The target is a bacterial DUF2829 domain-containing protein, possibly a single domain of a longer chain.

Target sequence: MGPSDFGSALAYLAQGDRVARAGWNGKGMWLVQASGGNFKIGDRIEGDLLPFIVMKTADDKFVPWLASQTDILATDWRLVN

Starting binder sequence: SKELVSPEEFSAYLARRQTAALKRYAGKFNKEIIDLFAELEAAAEAFLKTGSADDADRALAALEKLEQ

Predicted complex (target, then binder):
Amino acid sequence: MGPSDFGSALAYLAQGDRVARAGWNGKGMWLVQASGGNFKIGDRIEGDLLPFIVMKTADDKFVPWLASQTDILATDWRLVN
Amino acid sequence: SKELVSPEEFSAYLARRQTAALKRYAGKFNKEIIDLFAELEAAAEAFLKTGSADDADRALAALEKLEQ
Repeated sequence: MGPSDFGSALAYLAQGDRVARAGWNGKGMWLVQASGGNFKIGDRIEGDLLPFIVMKTADDKFVPWLASQTDILATDWRLVN
Repeated sequence: SKELVSPEEFSAYLARRQTAALKRYAGKFNKEIIDLFAELEAAAEAFLKTGSADDADRALAALEKLEQ
């Protein structure tokens, strides 16, 4: 299995892999890096968009994800397939 | 107050800037840096609940410090 710390999780995300915390207990939650693309902020911002991390939620939605302190310090990161 | 971004659009904007900052600090997270990421996440979560310009400003301020 893959690495446990968040720095390694970031490396796997950059490669296009899915990662999750083991503590999410298989609830169908995982992270993946979304490549750059368009979304709108009003009608004002378009252009080359930087990649960002999204979470697939337990109820099958994709949302932008921000790492918390707990996520950054966690050592239970795993690859998901 | 609205500069006409939805909460979802603002969240994606923050996530793009946070992702770049996370990569910048990978391998060198210290307490001060982790506290700034925590403030960013907490402010963003608060903004999703309140819509308050103050919460949005808190999130942006944390990002600005991370990007210095």

The site on the target combines nonpolar helix residues (F6, L10, I72, L73), strand residues (Q33, F52, I53, P64) and loops that include L49 to P51 and W65 to S68. The binder, a 68-residue miniprotein, meets it mainly with two helices and the loop between them. All structures and outcomes here are computed predictions, and none has been tested by experiment.

Each variant is made from, and compared with, the reference: the best design so far, initially the starting binder. Replacements are always in the binder.

Would E to W at position 3, with L to I at position 22, help or hurt the predicted interaction? E3 has no steady target contact, while L22, in the first helix, rests against target F6, L10, A67 and I72.

Result: Hurt, badly, and no reliable binding pose emerges. Isoleucine branches closer to the backbone and may fit this nonpolar patch poorly, but the tryptophan could also contribute.

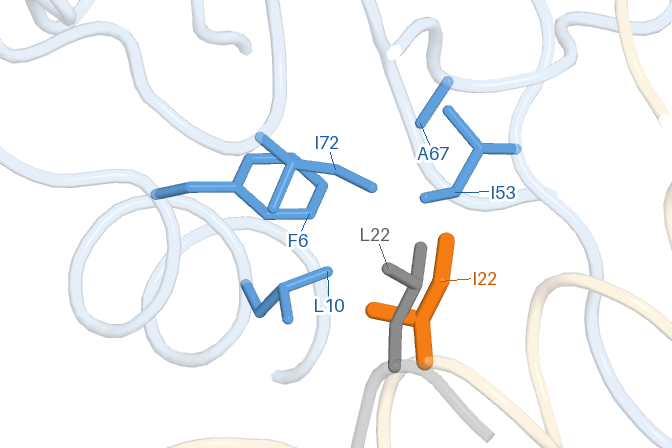
L to I at position 22 beside target F6, L10, A67 and I72, with the old side chain gray, the new one orange and target residues blue. These views use one predicted model apiece and draw its polar contacts as dashes; a bond that most other predictions lack is treated as absent in the text.

Does E to F at position 8, with I to K at position 34, reduce predicted affinity? E8 only grazes target P64, and I34, in the second helix, lies against target Q69, I72 and L73.

Result: Yes, predicted affinity falls sharply, and the binder cannot be placed with confidence. Putting a charge against nonpolar side chains is a plausible cause, though the two replacements are not separated.

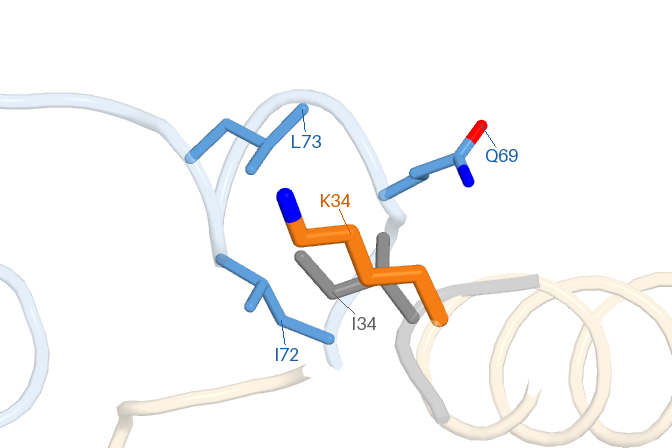
I to K at position 34, with target Q69, I72 and L73.

What does Q to T at position 18 mean for modelled binding? Q18, in the first helix, touches target L66 and A67 and hydrogen-bonds to the A67 backbone.

Result: It greatly impairs modelled binding, leaving the pose uncertain. Threonine probably cannot reach the same backbone, and its branched shape may suit this helical position poorly.

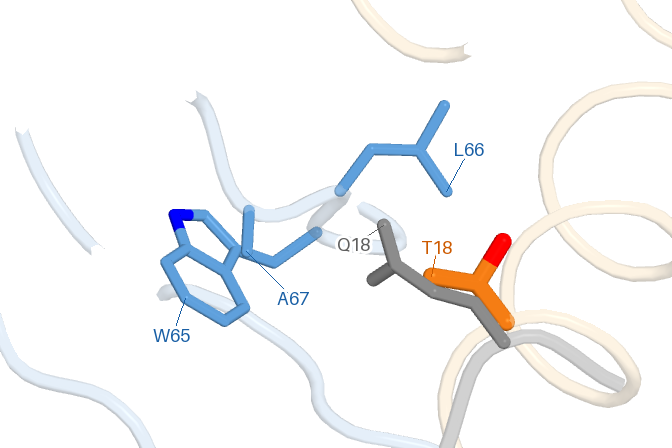
Q to T at position 18, with target W65, L66 and A67.

What do K to Y at position 23 and E to K at position 41 do to predicted affinity? K23 hydrogen-bonds to target Q33, and E41, in the second helix, lies along target L66, A67 and S68.

Result: They raise it, and this variant becomes the reference. Y23 keeps the hydrogen bond and packs against target L10, A14 and Q33. K41 touches target L66 and S68 and hydrogen-bonds to the L66 backbone. Binder Q18 gains a bond to the target W65 backbone, while binder A12, L14 and R16 lose some packing. Either replacement could help, since tyrosine covers nonpolar surface and lysine can donate to a backbone carbonyl.

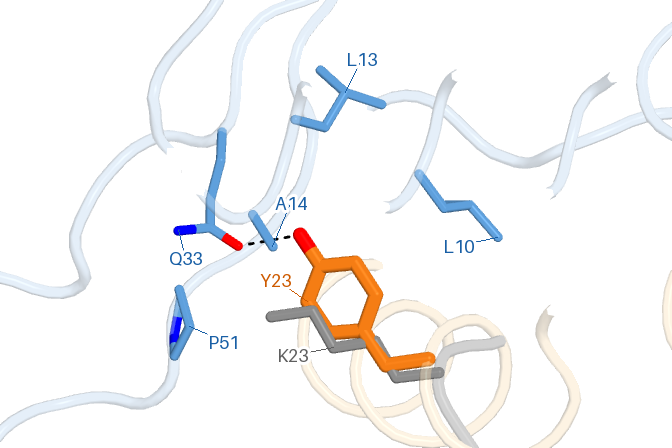
K to Y at position 23, with target L10, A14 and Q33.

Would G to Y at position 27 help or hurt the modelled interaction? G27, in the connecting loop, just brushes target G7.

Result: Hurt, severely, with no dependable pose. The loop may need a backbone shape that glycine allows, or there may be no room for a ring.

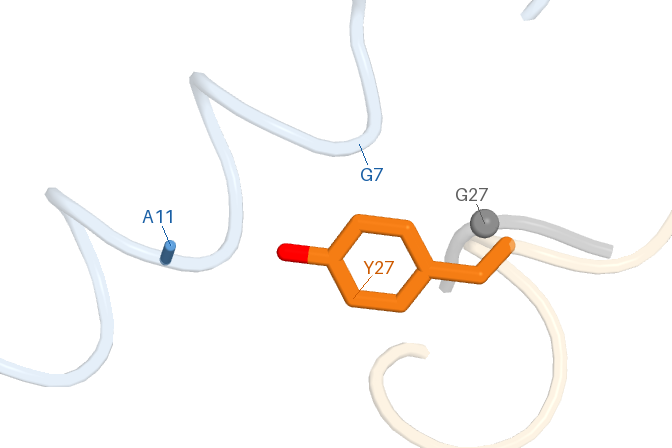
G to Y at position 27, overlaid on the reference pose near target G7 and A11.

Does S to L at position 11, with Q to S at position 18, reduce predicted affinity? S11, in the first helix, grazes target P64. Q18 touches target L66 and hydrogen-bonds to the backbone of target W65 and A67.

Result: No, predicted affinity increases, and both replacements enter the reference. L11 settles against target P64 and L66, whereas S18 gives up the hydrogen bonds and hardly reaches L66. Binder T19 loses contact with target P51. The leucine's nonpolar packing may outweigh these losses, but the contacts do not explain why serine is tolerated here when threonine alone is not.

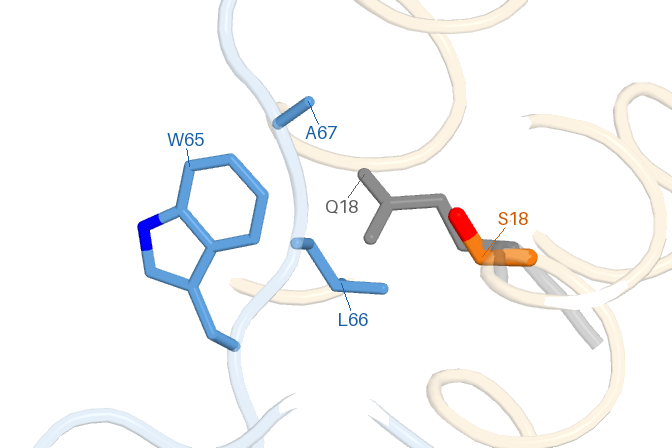
Q to S at position 18, with target W65, L66 and A67.

How do L to F at position 22 and F to G at position 29 bear on computed binding? L22 contacts target F6, L10 and A67, and F29, in the loop, covers target F6, L10 and I72.

Result: They strongly impair it, and the binder finds no convincing placement. A ring at 22 may crowd the patch, while glycine at 29 would leave part of it uncovered. Either could be enough.

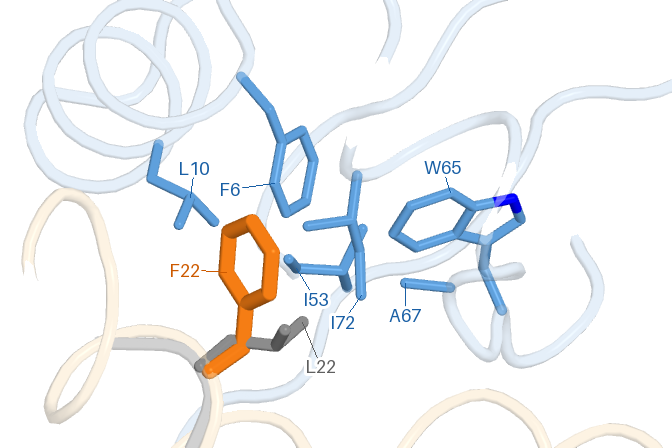
L to F at position 22, overlaid on the reference pose near target F6, L10, A67 and I72.

What do R to Y at position 16 and T to W at position 19 do to predicted affinity? Both lie in the first helix and touch target F52. R16 hydrogen-bonds to the target L50 backbone, and T19 both touches target I53 and bonds to its backbone.

Result: They lower it greatly, and no trustworthy pose remains. The bulky rings probably disrupt a close fit to the target's backbone.

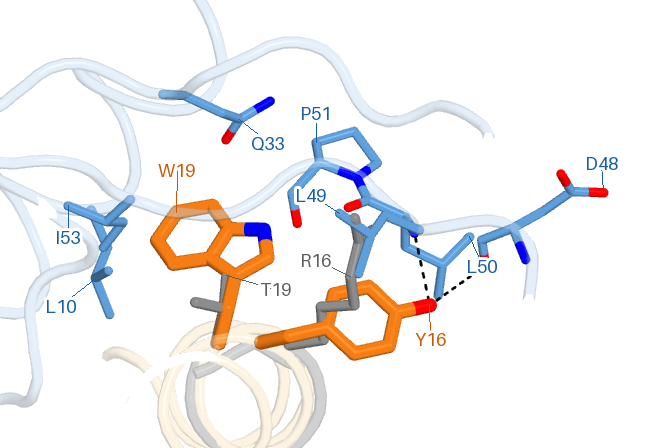
R to Y at position 16 and T to W at position 19, with target L49, L50, P51 and I53.

Would A to L at position 12 help or hurt the predicted interaction? A12, in the first helix, makes only glancing contact with target P64.

Result: Help, and the variant becomes the reference. L12 reaches target F52 and P64, although binder A15 loses its packing against P64. The longer side chain likely covers nonpolar surface that alanine leaves open.

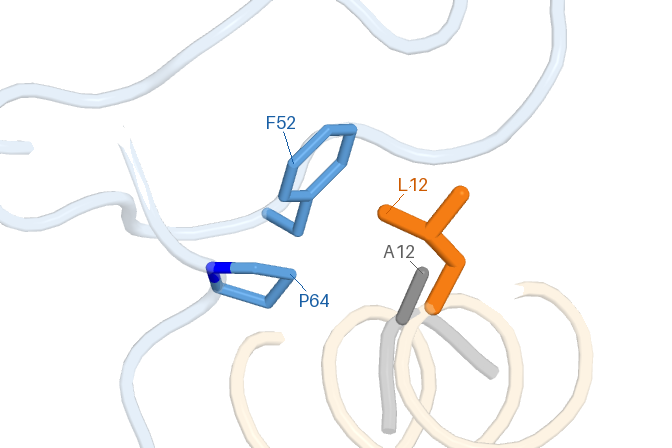
A to L at position 12, with target F52 and P64.

Does S to M at position 18, with F to L at position 29, reduce computed affinity? S18 skims target L66, while F29 rests on target F6, L10 and I72.

Result: Yes, computed affinity drops steeply. M18 gains packing against target L66 and A67, but L29 only grazes target I72, and binder I34 loses target L73. The missing ring seems the likelier cause, though methionine may share responsibility.

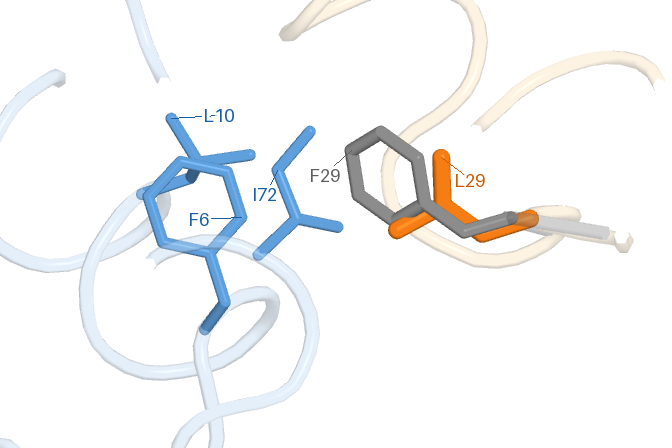
F to L at position 29, with target F6, L10 and I72.

What do R to W at position 16 and T to W at position 19 mean for modelled binding? R16 lies against target L49, L50 and F52, and T19 against target F52 and I53, each with its backbone hydrogen bond.

Result: They impair it severely, and the pose is unresolved. Both aromatic pairs tried here contain W19, which makes it a suspect without isolating it.

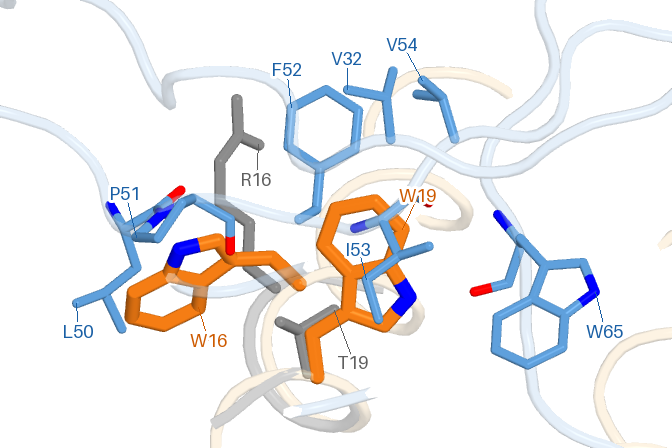
R to W at position 16 and T to W at position 19, overlaid on the reference pose near target L50, P51, F52 and I53.

What do A to L at position 26 and F to Y at position 29 do to expected affinity? Both loop residues touch target L10, and F29 also meets target F6 and I72.

Result: They lower it sharply, with no reliable placement of the binder. The loop may sit too close to the target to accept the combined bulk.

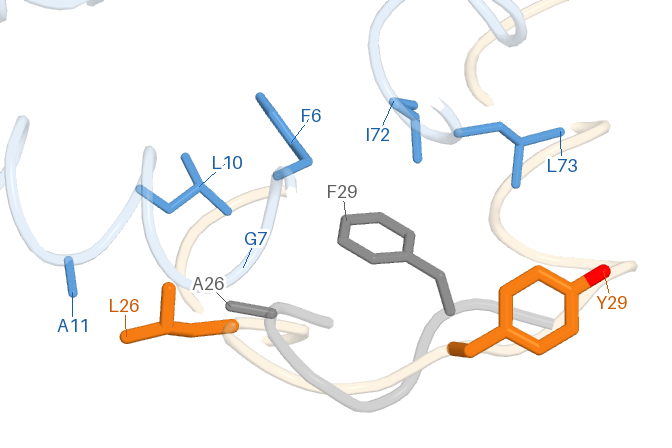
A to L at position 26 and F to Y at position 29, with target F6, G7, L10 and I72.

Would A to L at position 15 help or hurt the modelled interaction? A15, in the first helix, lightly touches target F52, P64 and L66.

Result: Hurt, by a wide margin. L15 packs against target P64 and L66, but binder T19 loses its bond to the target I53 backbone while gaining contact with target P51. Leucine may act as a wedge that shifts the helix, so light contact need not mean spare room.

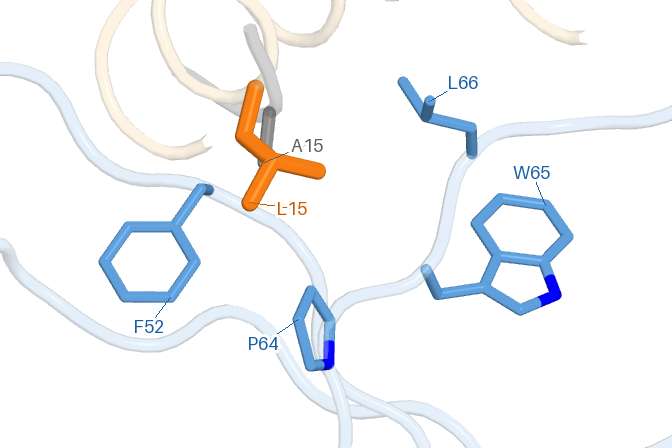
A to L at position 15, with target F52, P64, W65 and L66.

Does R to H at position 16 reduce predicted affinity? R16 stretches across target L49, L50 and F52 and hydrogen-bonds to the L50 backbone.

Result: Yes, predicted affinity decreases. H16 retains only packing against target L50, and binder T19 picks up target P51. Histidine seems too short to supply both arginine's broad contact and its hydrogen bond.

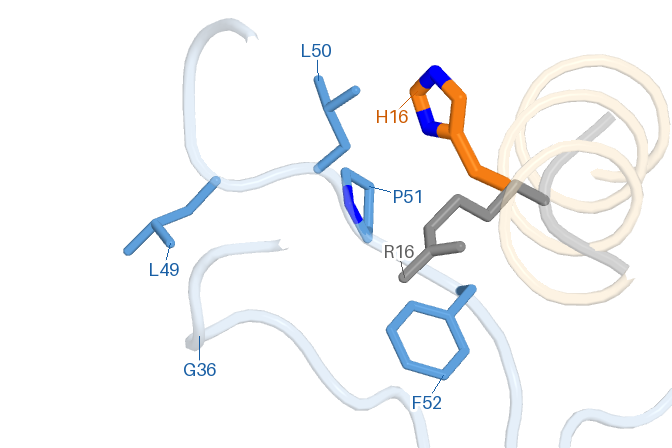
R to H at position 16, with target L49, L50, P51 and F52.

How do R to A at position 16 and K to E at position 41 bear on computed binding? R16 has the contacts just described, and K41 touches target L66 and S68 and bonds to the L66 backbone.

Result: They impair it. A16 touches only target L49, and E41 lies along target L66, A67 and S68. Both backbone hydrogen bonds disappear, which plausibly explains the decline, though each replacement's share is unknown.

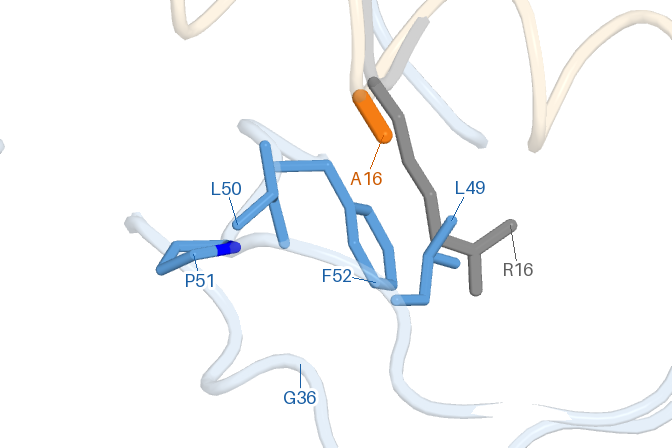
R to A at position 16, with target L49, L50, P51 and F52.

What do T to M at position 19 and A to M at position 44 do to predicted affinity? T19 meets target F52 and I53 and bonds to the I53 backbone. A44, in the second helix, scarcely reaches target L66.

Result: They lower it. M19 spreads over target Q33, P51, F52 and I53 without the hydrogen bond, and M44 contacts target L66. Binder Y23 gains a bond to the target A14 backbone but loses packing against Q33, and binder A26 loses target L10. The added bulk apparently does not make up for the lost contacts.

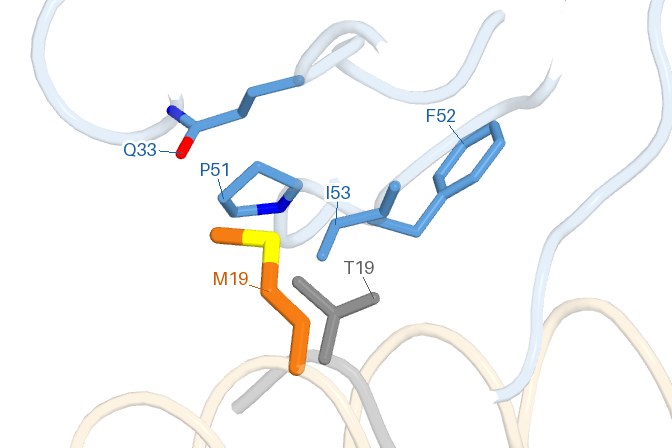
T to M at position 19, with target Q33, P51, F52 and I53.

Would L to K at position 14, with I to M at position 34, help or hurt the predicted interaction? L14 brushes target L66, and I34 sits against target Q69, I72 and L73.

Result: Hurt, greatly, and no clear pose emerges. Flexible methionine may fit less snugly than isoleucine, or the new lysine may disturb the first helix's packing. This pair cannot distinguish the two.

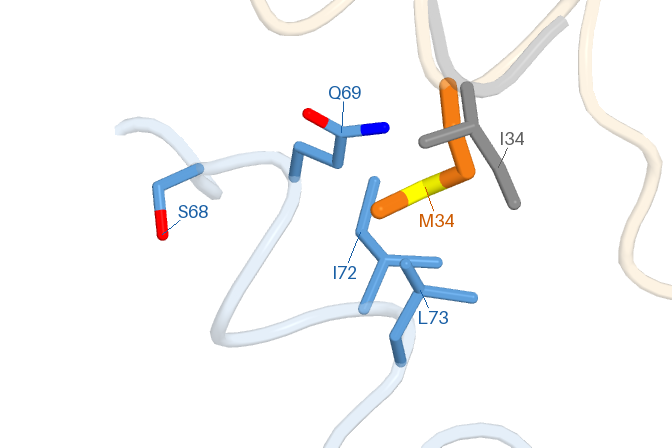
I to M at position 34, overlaid on the reference pose near target Q69, I72 and L73.

Does F to Y at position 29, with K to E at position 41, reduce modelled affinity? F29 covers target F6, L10 and I72, while K41 touches target L66 and S68 and makes its backbone hydrogen bond.

Result: Yes, modelled affinity falls a long way. Y29 keeps target F6 and I72, but both it and binder A26 lose target L10. E41 keeps only packing against target L66. Two separate parts of the interface appear to weaken together.

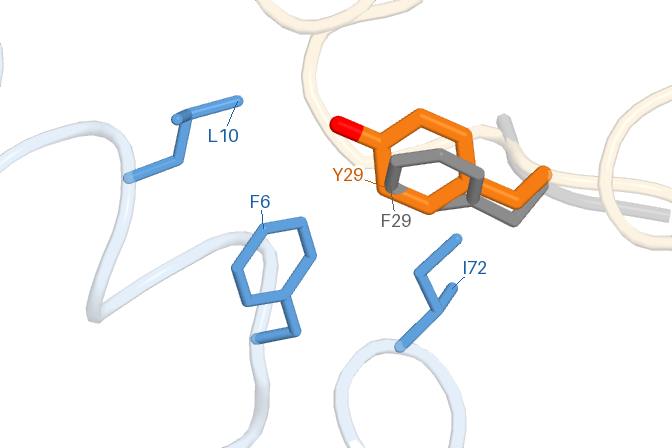
F to Y at position 29, with target F6, L10 and I72.

What does F to Y at position 29 alone mean for predicted binding? F29 again starts against target F6, L10 and I72.

Result: It impairs predicted binding, though less than when paired with E41. Y29 keeps target F6 and I72, and again both it and binder A26 lose target L10. The hydroxyl probably displaces the loop from this nonpolar patch. The milder decline also suggests that K41 contributes in its own right.

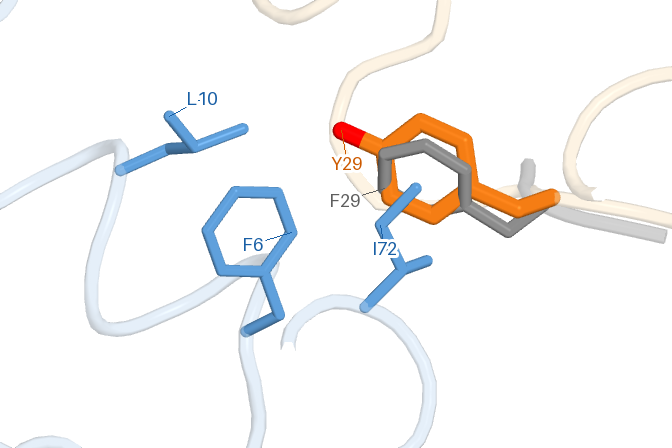
F to Y at position 29, beside target F6, L10 and I72.

The best design overall carries S to L at position 11, A to L at position 12, Q to S at position 18, K to Y at position 23 and E to K at position 41. It is predicted to bind far better than the start, with a confidently modelled interface.

Final binder sequence: SKELVSPEEFLLYLARRSTAALYRYAGKFNKEIIDLFAELKAAAEAFLKTGSADDADRALAALEKLEQ

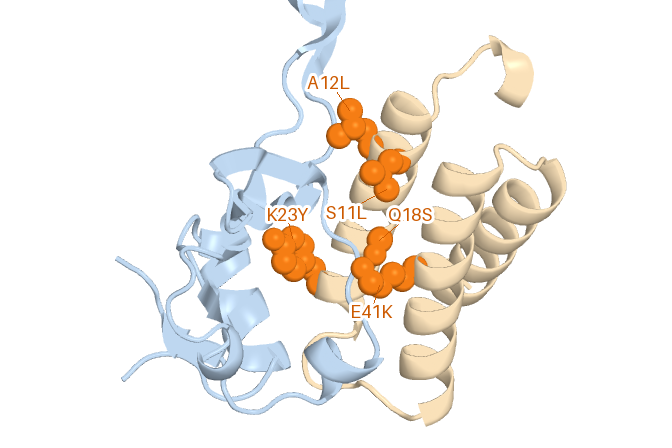
The final complex, with the target pale blue, the binder pale orange and side chains that differ from the start as orange spheres.

For this target, the predictions favor closely fitted nonpolar side chains in two regions. Binder L11 and L12 cover target F52, P64 and L66, with the benefit isolated only for L12. Binder L22, A26, F29, I34 and F37 cover the helical surface formed by target F6, L10, I72 and L73, and Y23 extends that cover while hydrogen-bonding to target Q33. The predictions also favor side chains that bond to the target's backbone: a long arginine at 16 for L50, a compact threonine at 19 for I53, and a lysine at 41 for L66.

They favor keeping binder positions 15 and 27 small, and disfavor histidine at 16, threonine at 18, tyrosine at 29 and glutamate at 41. Bulk at 19 and replacements of L22 or I34 also look best avoided, although that evidence comes only from paired changes.